# Side-chain swaps in a minibinder against a bacterial SRPBCC protein

The target was a bacterial protein of the SRPBCC family, possibly a single domain of it, and the binder was a helical minibinder of 73 residues.

Target sequence: MFAIGFKKKLEASYSIGEKVYKGRVNQHQALIKKEPEEVCRILVDPEQIKRWCPVEQISVEIVTPGEFRVGTRSHFRLNFRIQPEWDSEVIHLERNRQIISEFLNGIFEGGIEIWDLKRVEFGTEVTHTLVYQIKRMIYRIGWFLLGGEKKHNELTELALLRLKSLLEGTSS

Starting binder: SPNLSREEIEAKQPALIAKIRRKIREIANGDPDDISDLRVELFELFLELDELNEMLAEFGGPSSVDMEDILRA

The site comprised a helical stretch of the target, bearing M137, I138, I141, G142, F144, L145 and L146, and the loop residues R81, I82 and R136. Throughout, residues numbered above 73 are the target's and the rest are the binder's. All structures and binding outcomes described here were computed, and none was measured.

At the start, F43 on binder helix 2 lay against the target's I82, I138, I141, G142 and L146. E44 formed a salt bridge with R81, while D50 and E54 paired with R136. From helix 3, M67 and L71 met I141. Each trial was compared with the parent, the best design up to that point.

## L to I at position 42, D to S at 50, E to M at 54, E to K at 68

These swaps made predicted binding weaker. I42 still touched the target's L145, but S50 and M54 gave up both salt bridges to R136, and K68 brought a positive charge near R140. Lost attraction and added repulsion probably both contributed.

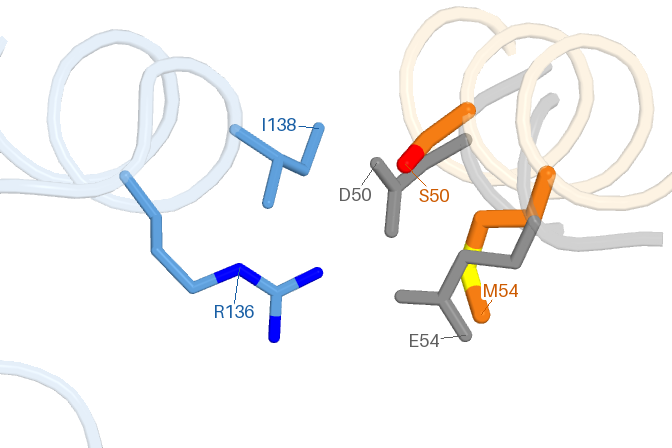
D to S at position 50 and E to M at 54 beside R136 and I138, with old side chains gray, new ones orange and target residues blue. Dashes in these pictures mark polar contacts in a single prediction; the text counts only contacts that most of the models share.

## L to P at position 42, D to Q at 50, E to Y at 54

In summary, this trial was a large predicted setback. The variant could not be placed reliably on the target. Proline may have disrupted helix 2 where L42 had met L145, and neither Q50 nor Y54 offered R136 a negative charge.

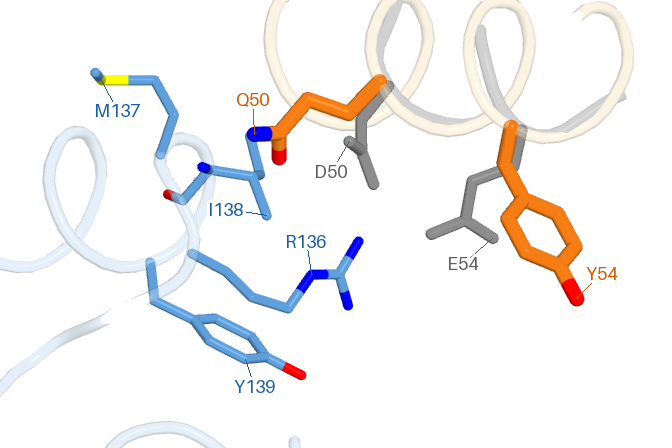
D to Q at position 50 and E to Y at 54, overlaid on the parent's pose near target residues R136 to Y139.

## K to R at position 19, R to H at 21, L to I at 45

Introducing these swaps gave essentially no shift in predicted binding. None of the three positions, on helices 1 and 2, touched the target consistently before or after. The parent was retained.

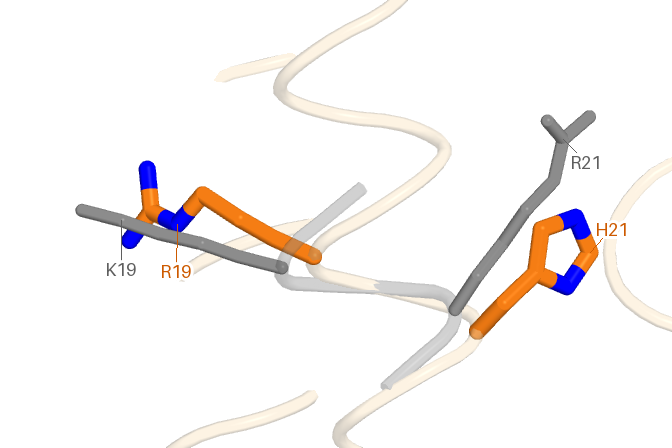
K to R at position 19 and R to H at 21, with no target residue close enough to draw.

## S to P at position 36, E to D at 41, L to I at 47

Edited this way, the binder was predicted to bind more strongly, and it became the parent. D41 formed a salt bridge with the target's R81 that the longer glutamate had not, and the unchanged D37 gained one too. I47 kept the contact with I138, F43 added L145, and P36 made no lasting contact. Better charge pairing around R81 was a plausible cause, although no swap was tested alone.

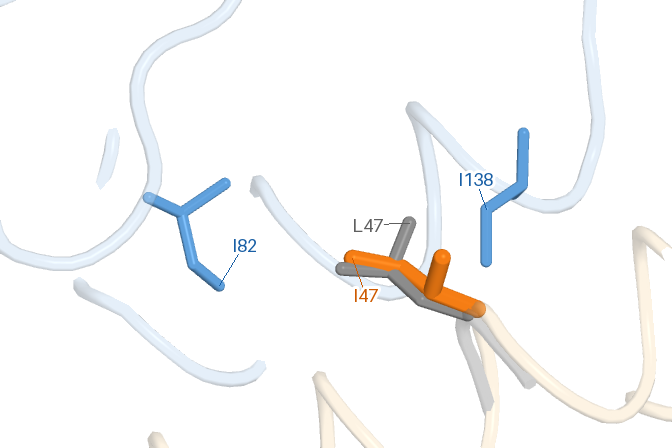
L to I at position 47 beside the target's I82 and I138.

## R to V at position 39, V to D at 40, D to Y at 41, L to M at 71

Once these swaps were introduced, the design became a far weaker binder in the model, with no dependable pose. In the parent, R39 hydrogen-bonded to the backbone of the target's L145, V40 rested against R81, I82 and L146, D41 paired with R81, and L71 met I141. Valine could not supply that hydrogen bond, tyrosine lacked the charge, and D40 probably suited its largely nonpolar surroundings poorly.

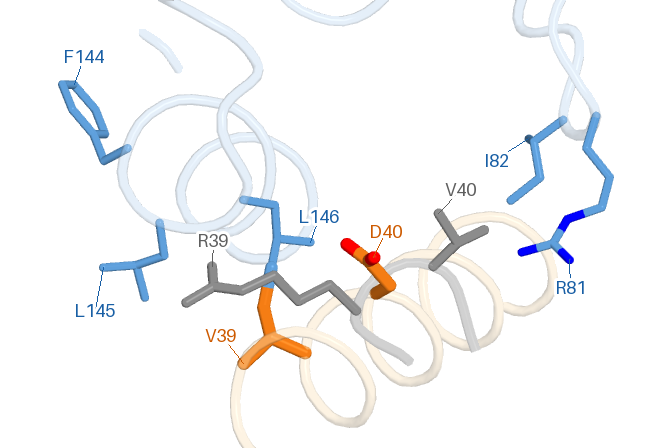
R to V at position 39 and V to D at 40 near the target's R81, I82 and F144 to L146.

## A to V at position 11, D to A at 69, R to L at 72, A to S at 73

Relative to the parent, modelled binding moved upward, and all four swaps were carried forward. None of these positions held a contact with the target, but the nearby L71 gained one with F144. The end of helix 3 may have settled differently, though the contacts did not establish a cause.

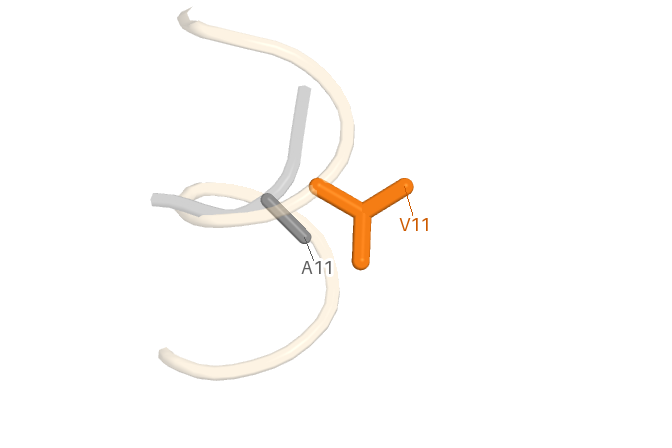
A to V at position 11, with no target residue within drawing range.

## E to V at position 44, D to Y at 50, E to W at 54

These swaps weakened predicted binding. V44 kept the target's I82 but lost the salt bridge to R81. Y50 stayed against I138 and replaced its salt bridge to R136 with a hydrogen bond, while W54 lost R136 altogether. New contacts from F46 to L145 and from E68 to R140 apparently did not make up for the missing acids.

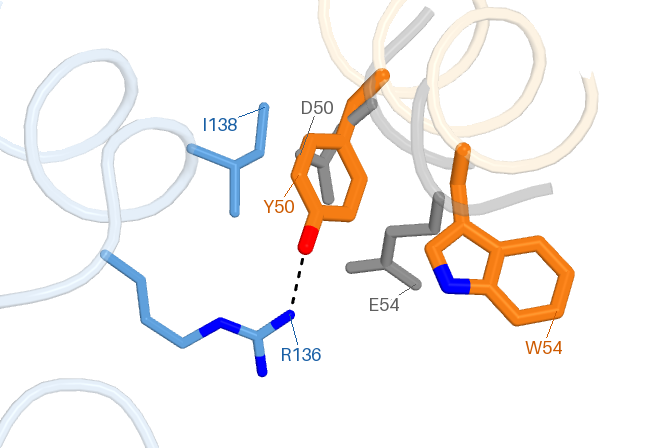
D to Y at position 50 and E to W at 54 near the target's R136 and I138.

## E to I at position 44, F to L at 46

The computed result was a setback. I44 preserved contact with the target's I82 but could not pair with R81. F46 had rested on I141, whereas the smaller L46 only grazed it, I138 and L145. R39 gained packing against L145, but L71 lost F144. Either swap could have been responsible.

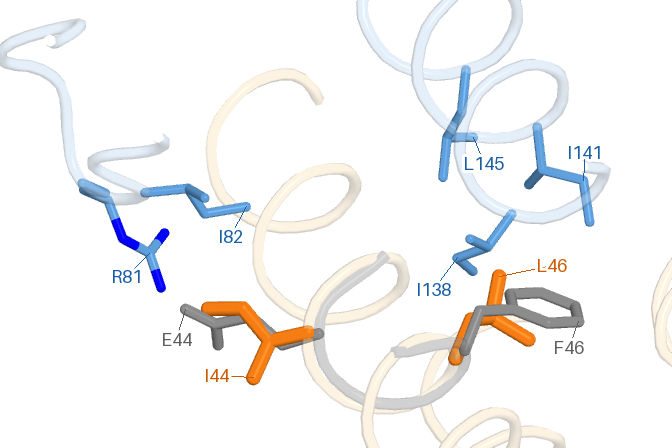
E to I at position 44 and F to L at 46 near the target's R81, I82, I138, I141 and L145.

## I to K at position 24, D to R at 37

Introducing this pair brought a predicted improvement in binding, and the variant became the parent. Position 24, on helix 1, stayed clear of the target. D37 had made a salt bridge and a backbone hydrogen bond with R81, which R37 hardly reached. The contacts did not explain the gain, but they suggested that this bridge was dispensable with D41 and E44 present.

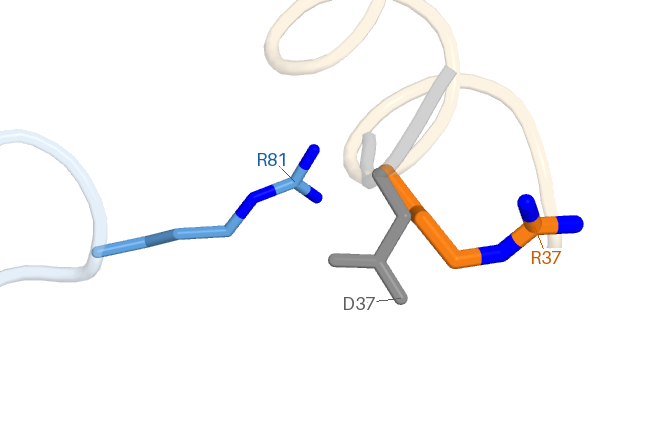
D to R at position 37 beside the target's R81.

## R to Y at position 39, D to Y at 41, E to Q at 44, E to M at 68

So edited, the binder was expected to bind much less strongly. Y41 and Q44 both lost the target's R81, and V40 came away from R81 and I82. Y39 leaned on L145 without the backbone hydrogen bond, F43 gained L145, and M68 kept M137. Removing both acids probably released the binder from this loop.

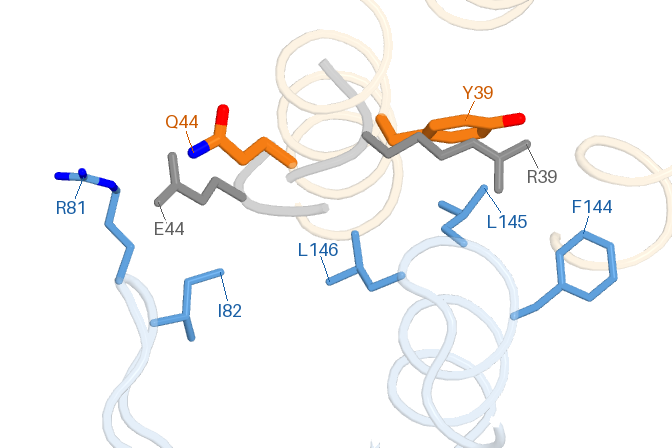
R to Y at position 39 and E to Q at 44 near the target's R81, I82 and F144 to L146.

## D to S at position 50, M to S at 67

With these serines, the design became a weaker binder in the prediction. S50 kept the target's I138 but lost the salt bridge to R136. M67 had covered M137, I138 and I141, a nonpolar patch suited to its long side chain, whereas S67 scarcely brushed I141. The R39 hydrogen bond also disappeared.

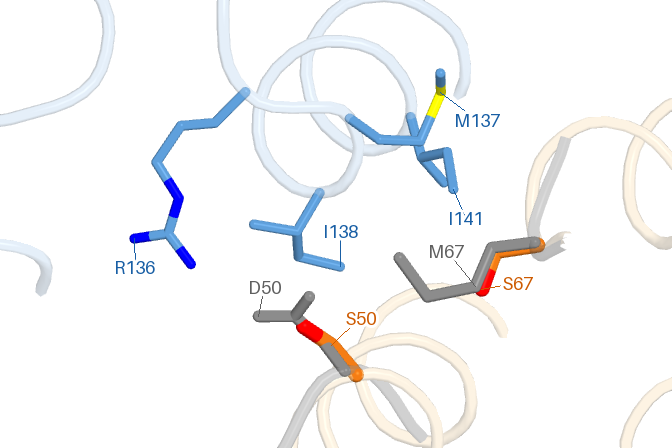
M to S at position 67 and D to S at 50 near the target's R136, M137, I138 and I141.

## E to P at position 44, E to S at 54, L to G at 71

Modelled binding moved sharply downward, and no trustworthy pose emerged. The swaps removed an acid facing each of the target's R81 and R136, along with the leucine that covered I141, F144 and L145. Proline and glycine may also have destabilized their helices.

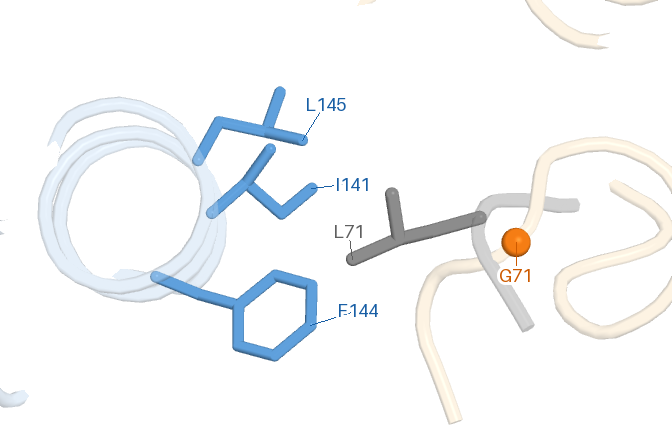
L to G at position 71, overlaid on the parent's pose beside the target's I141, F144 and L145.

## R to A at position 39, L to F at 42, E to K at 68

These swaps made predicted binding far weaker and left the pose uncertain. A39 could not replace arginine's hydrogen bond to the backbone of the target's L145, and F42 may have been too bulky where leucine had met that residue. K68, at the position facing M137, may again have approached R140.

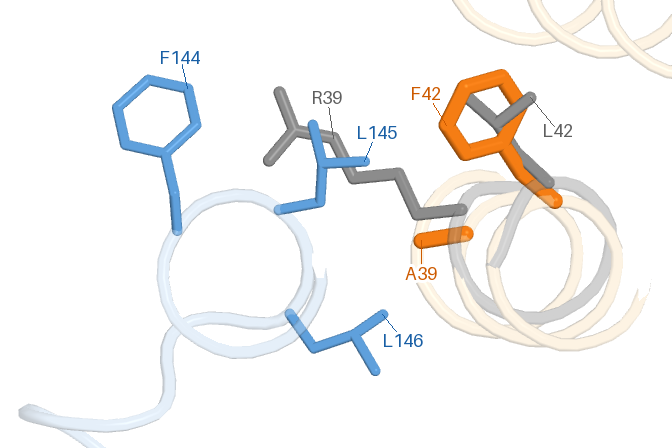
R to A at position 39 and L to F at 42 near the target's F144 to L146.

## R to Q at position 39, E to R at 44, E to I at 54, L to F at 71

The outcome was a large computed setback. F71 kept leucine's partners, the target's I141, F144 and L145, so the polar losses seemed likelier causes. Q39 touched L145 without the hydrogen bond, and R44 and I54 made only marginal contact with R81 and R136, respectively. D41 also lost its salt bridge, and V40 lost I82.

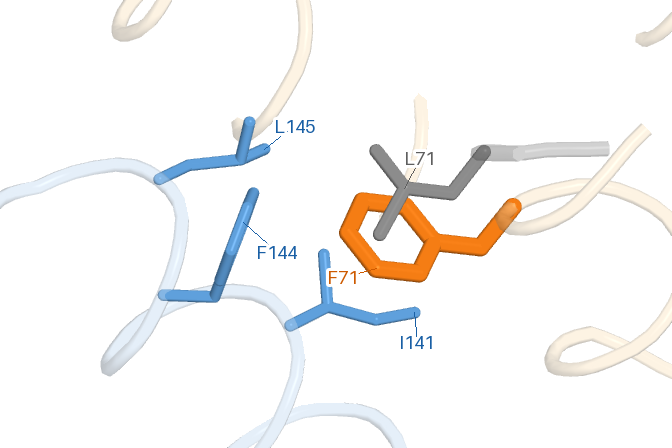
L to F at position 71 beside the target's I141, F144 and L145.

## V to M at position 40, L to M at 42, F to I at 43, F to L at 46

Introducing these swaps produced a steep decline in predicted binding. I43 kept the target's I82 and L146 but lost I138, I141 and G142. M42 shifted from L145 to L146, L46 shifted from I141 to I138, and M40 lost L146 while gaining a backbone hydrogen bond with R81. R39 lost its hydrogen bond, and helix 3 lost packing on M137 and F144. All four replacements were nonpolar, which suggested that shape mattered as well as hydrophobicity.

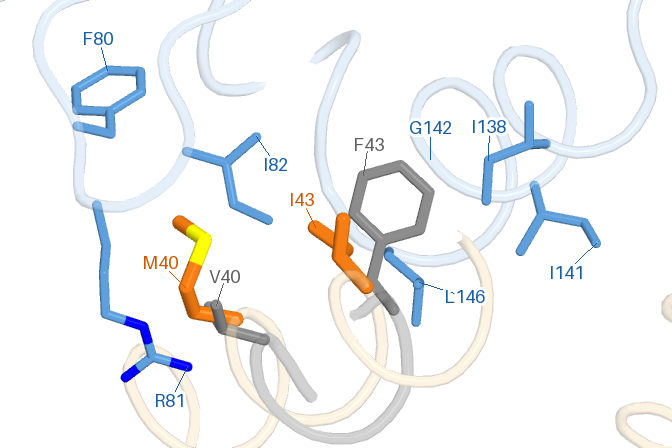
F to I at position 43 and V to M at 40 among the target's F80 to I82, I138, I141, G142 and L146.

## P to A at position 14, D to E at 41

Edited thus, the binder was predicted to bind less strongly. Position 14 remained off the interface, while E41 lost the salt bridge to the target's R81 despite keeping its charge. This mirrored the earlier E to D swap and suggested that the shorter acid fitted better, although an effect of A14 could not be excluded.

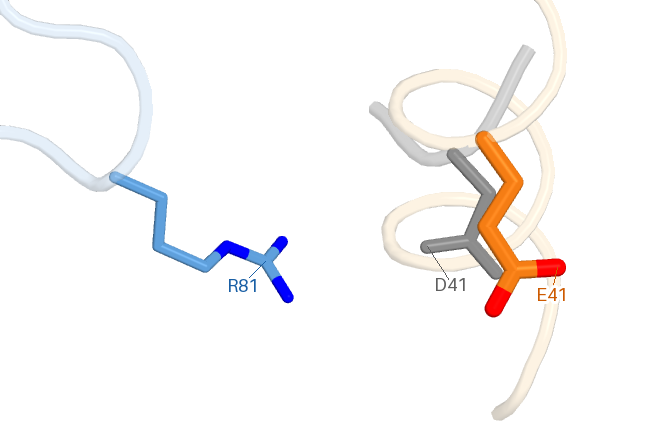
D to E at position 41 beside the target's R81.

## F to D at position 43, E to P at 54

After these swaps, the design became a much weaker binder in the model and could not be positioned with confidence. D43 put a charge where the ring had met the target's I82, I138, I141, G142 and L146, probably a costly place to bury one. P54 removed an R136 partner and may have distorted helix 2.

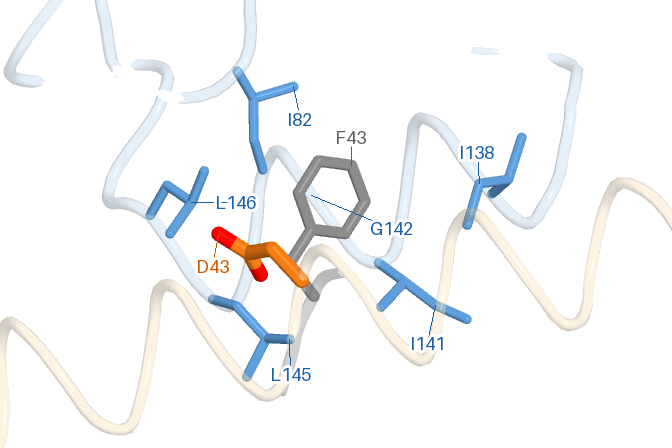
F to D at position 43, overlaid on the parent's pose among the target's I82, I138, I141, G142, L145 and L146.

## The final design and the preferences of the target

The best design overall combined the swaps at positions 36, 41 and 47, at 11, 69, 72 and 73, and at 24 and 37. Its predicted binding was far better than that of the start, and its interface was modelled with confidence.

Final binder: SPNLSREEIEVKQPALIAKIRRKKREIANGDPDDIPRLRVDLFELFIELDELNEMLAEFGGPSSVDMEAILLS

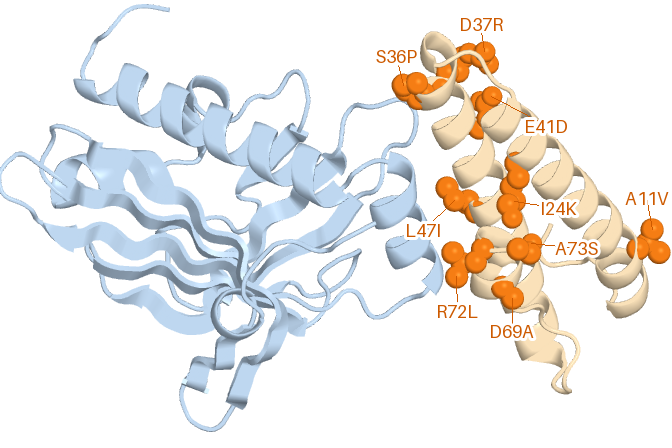
The final complex, with the target pale blue, the binder pale orange and side chains changed from the start as orange spheres.

Because swaps came in groups, the preferences at single positions remained inferences. The predictions favored a nonpolar center built on the binder's F43, with F46 over the target's I141 and the aliphatic V40, L42 and I47 around them. On helix 3, they favored long nonpolar side chains, with M67 over M137, I138 and I141, and L71 over I141, F144 and L145.

Around this center, the predictions favored acids facing the target's arginines: the short D41 and the longer E44 at R81, and D50 and E54 at R136. They also favored R39 as a hydrogen-bond donor to the backbone of L145. They argued against removing those four acids, shrinking the side chains at 43, 46, 67 or 71, putting charge at 40 or 43, placing lysine at 68 near R140, and introducing proline at 42, 44 or 54.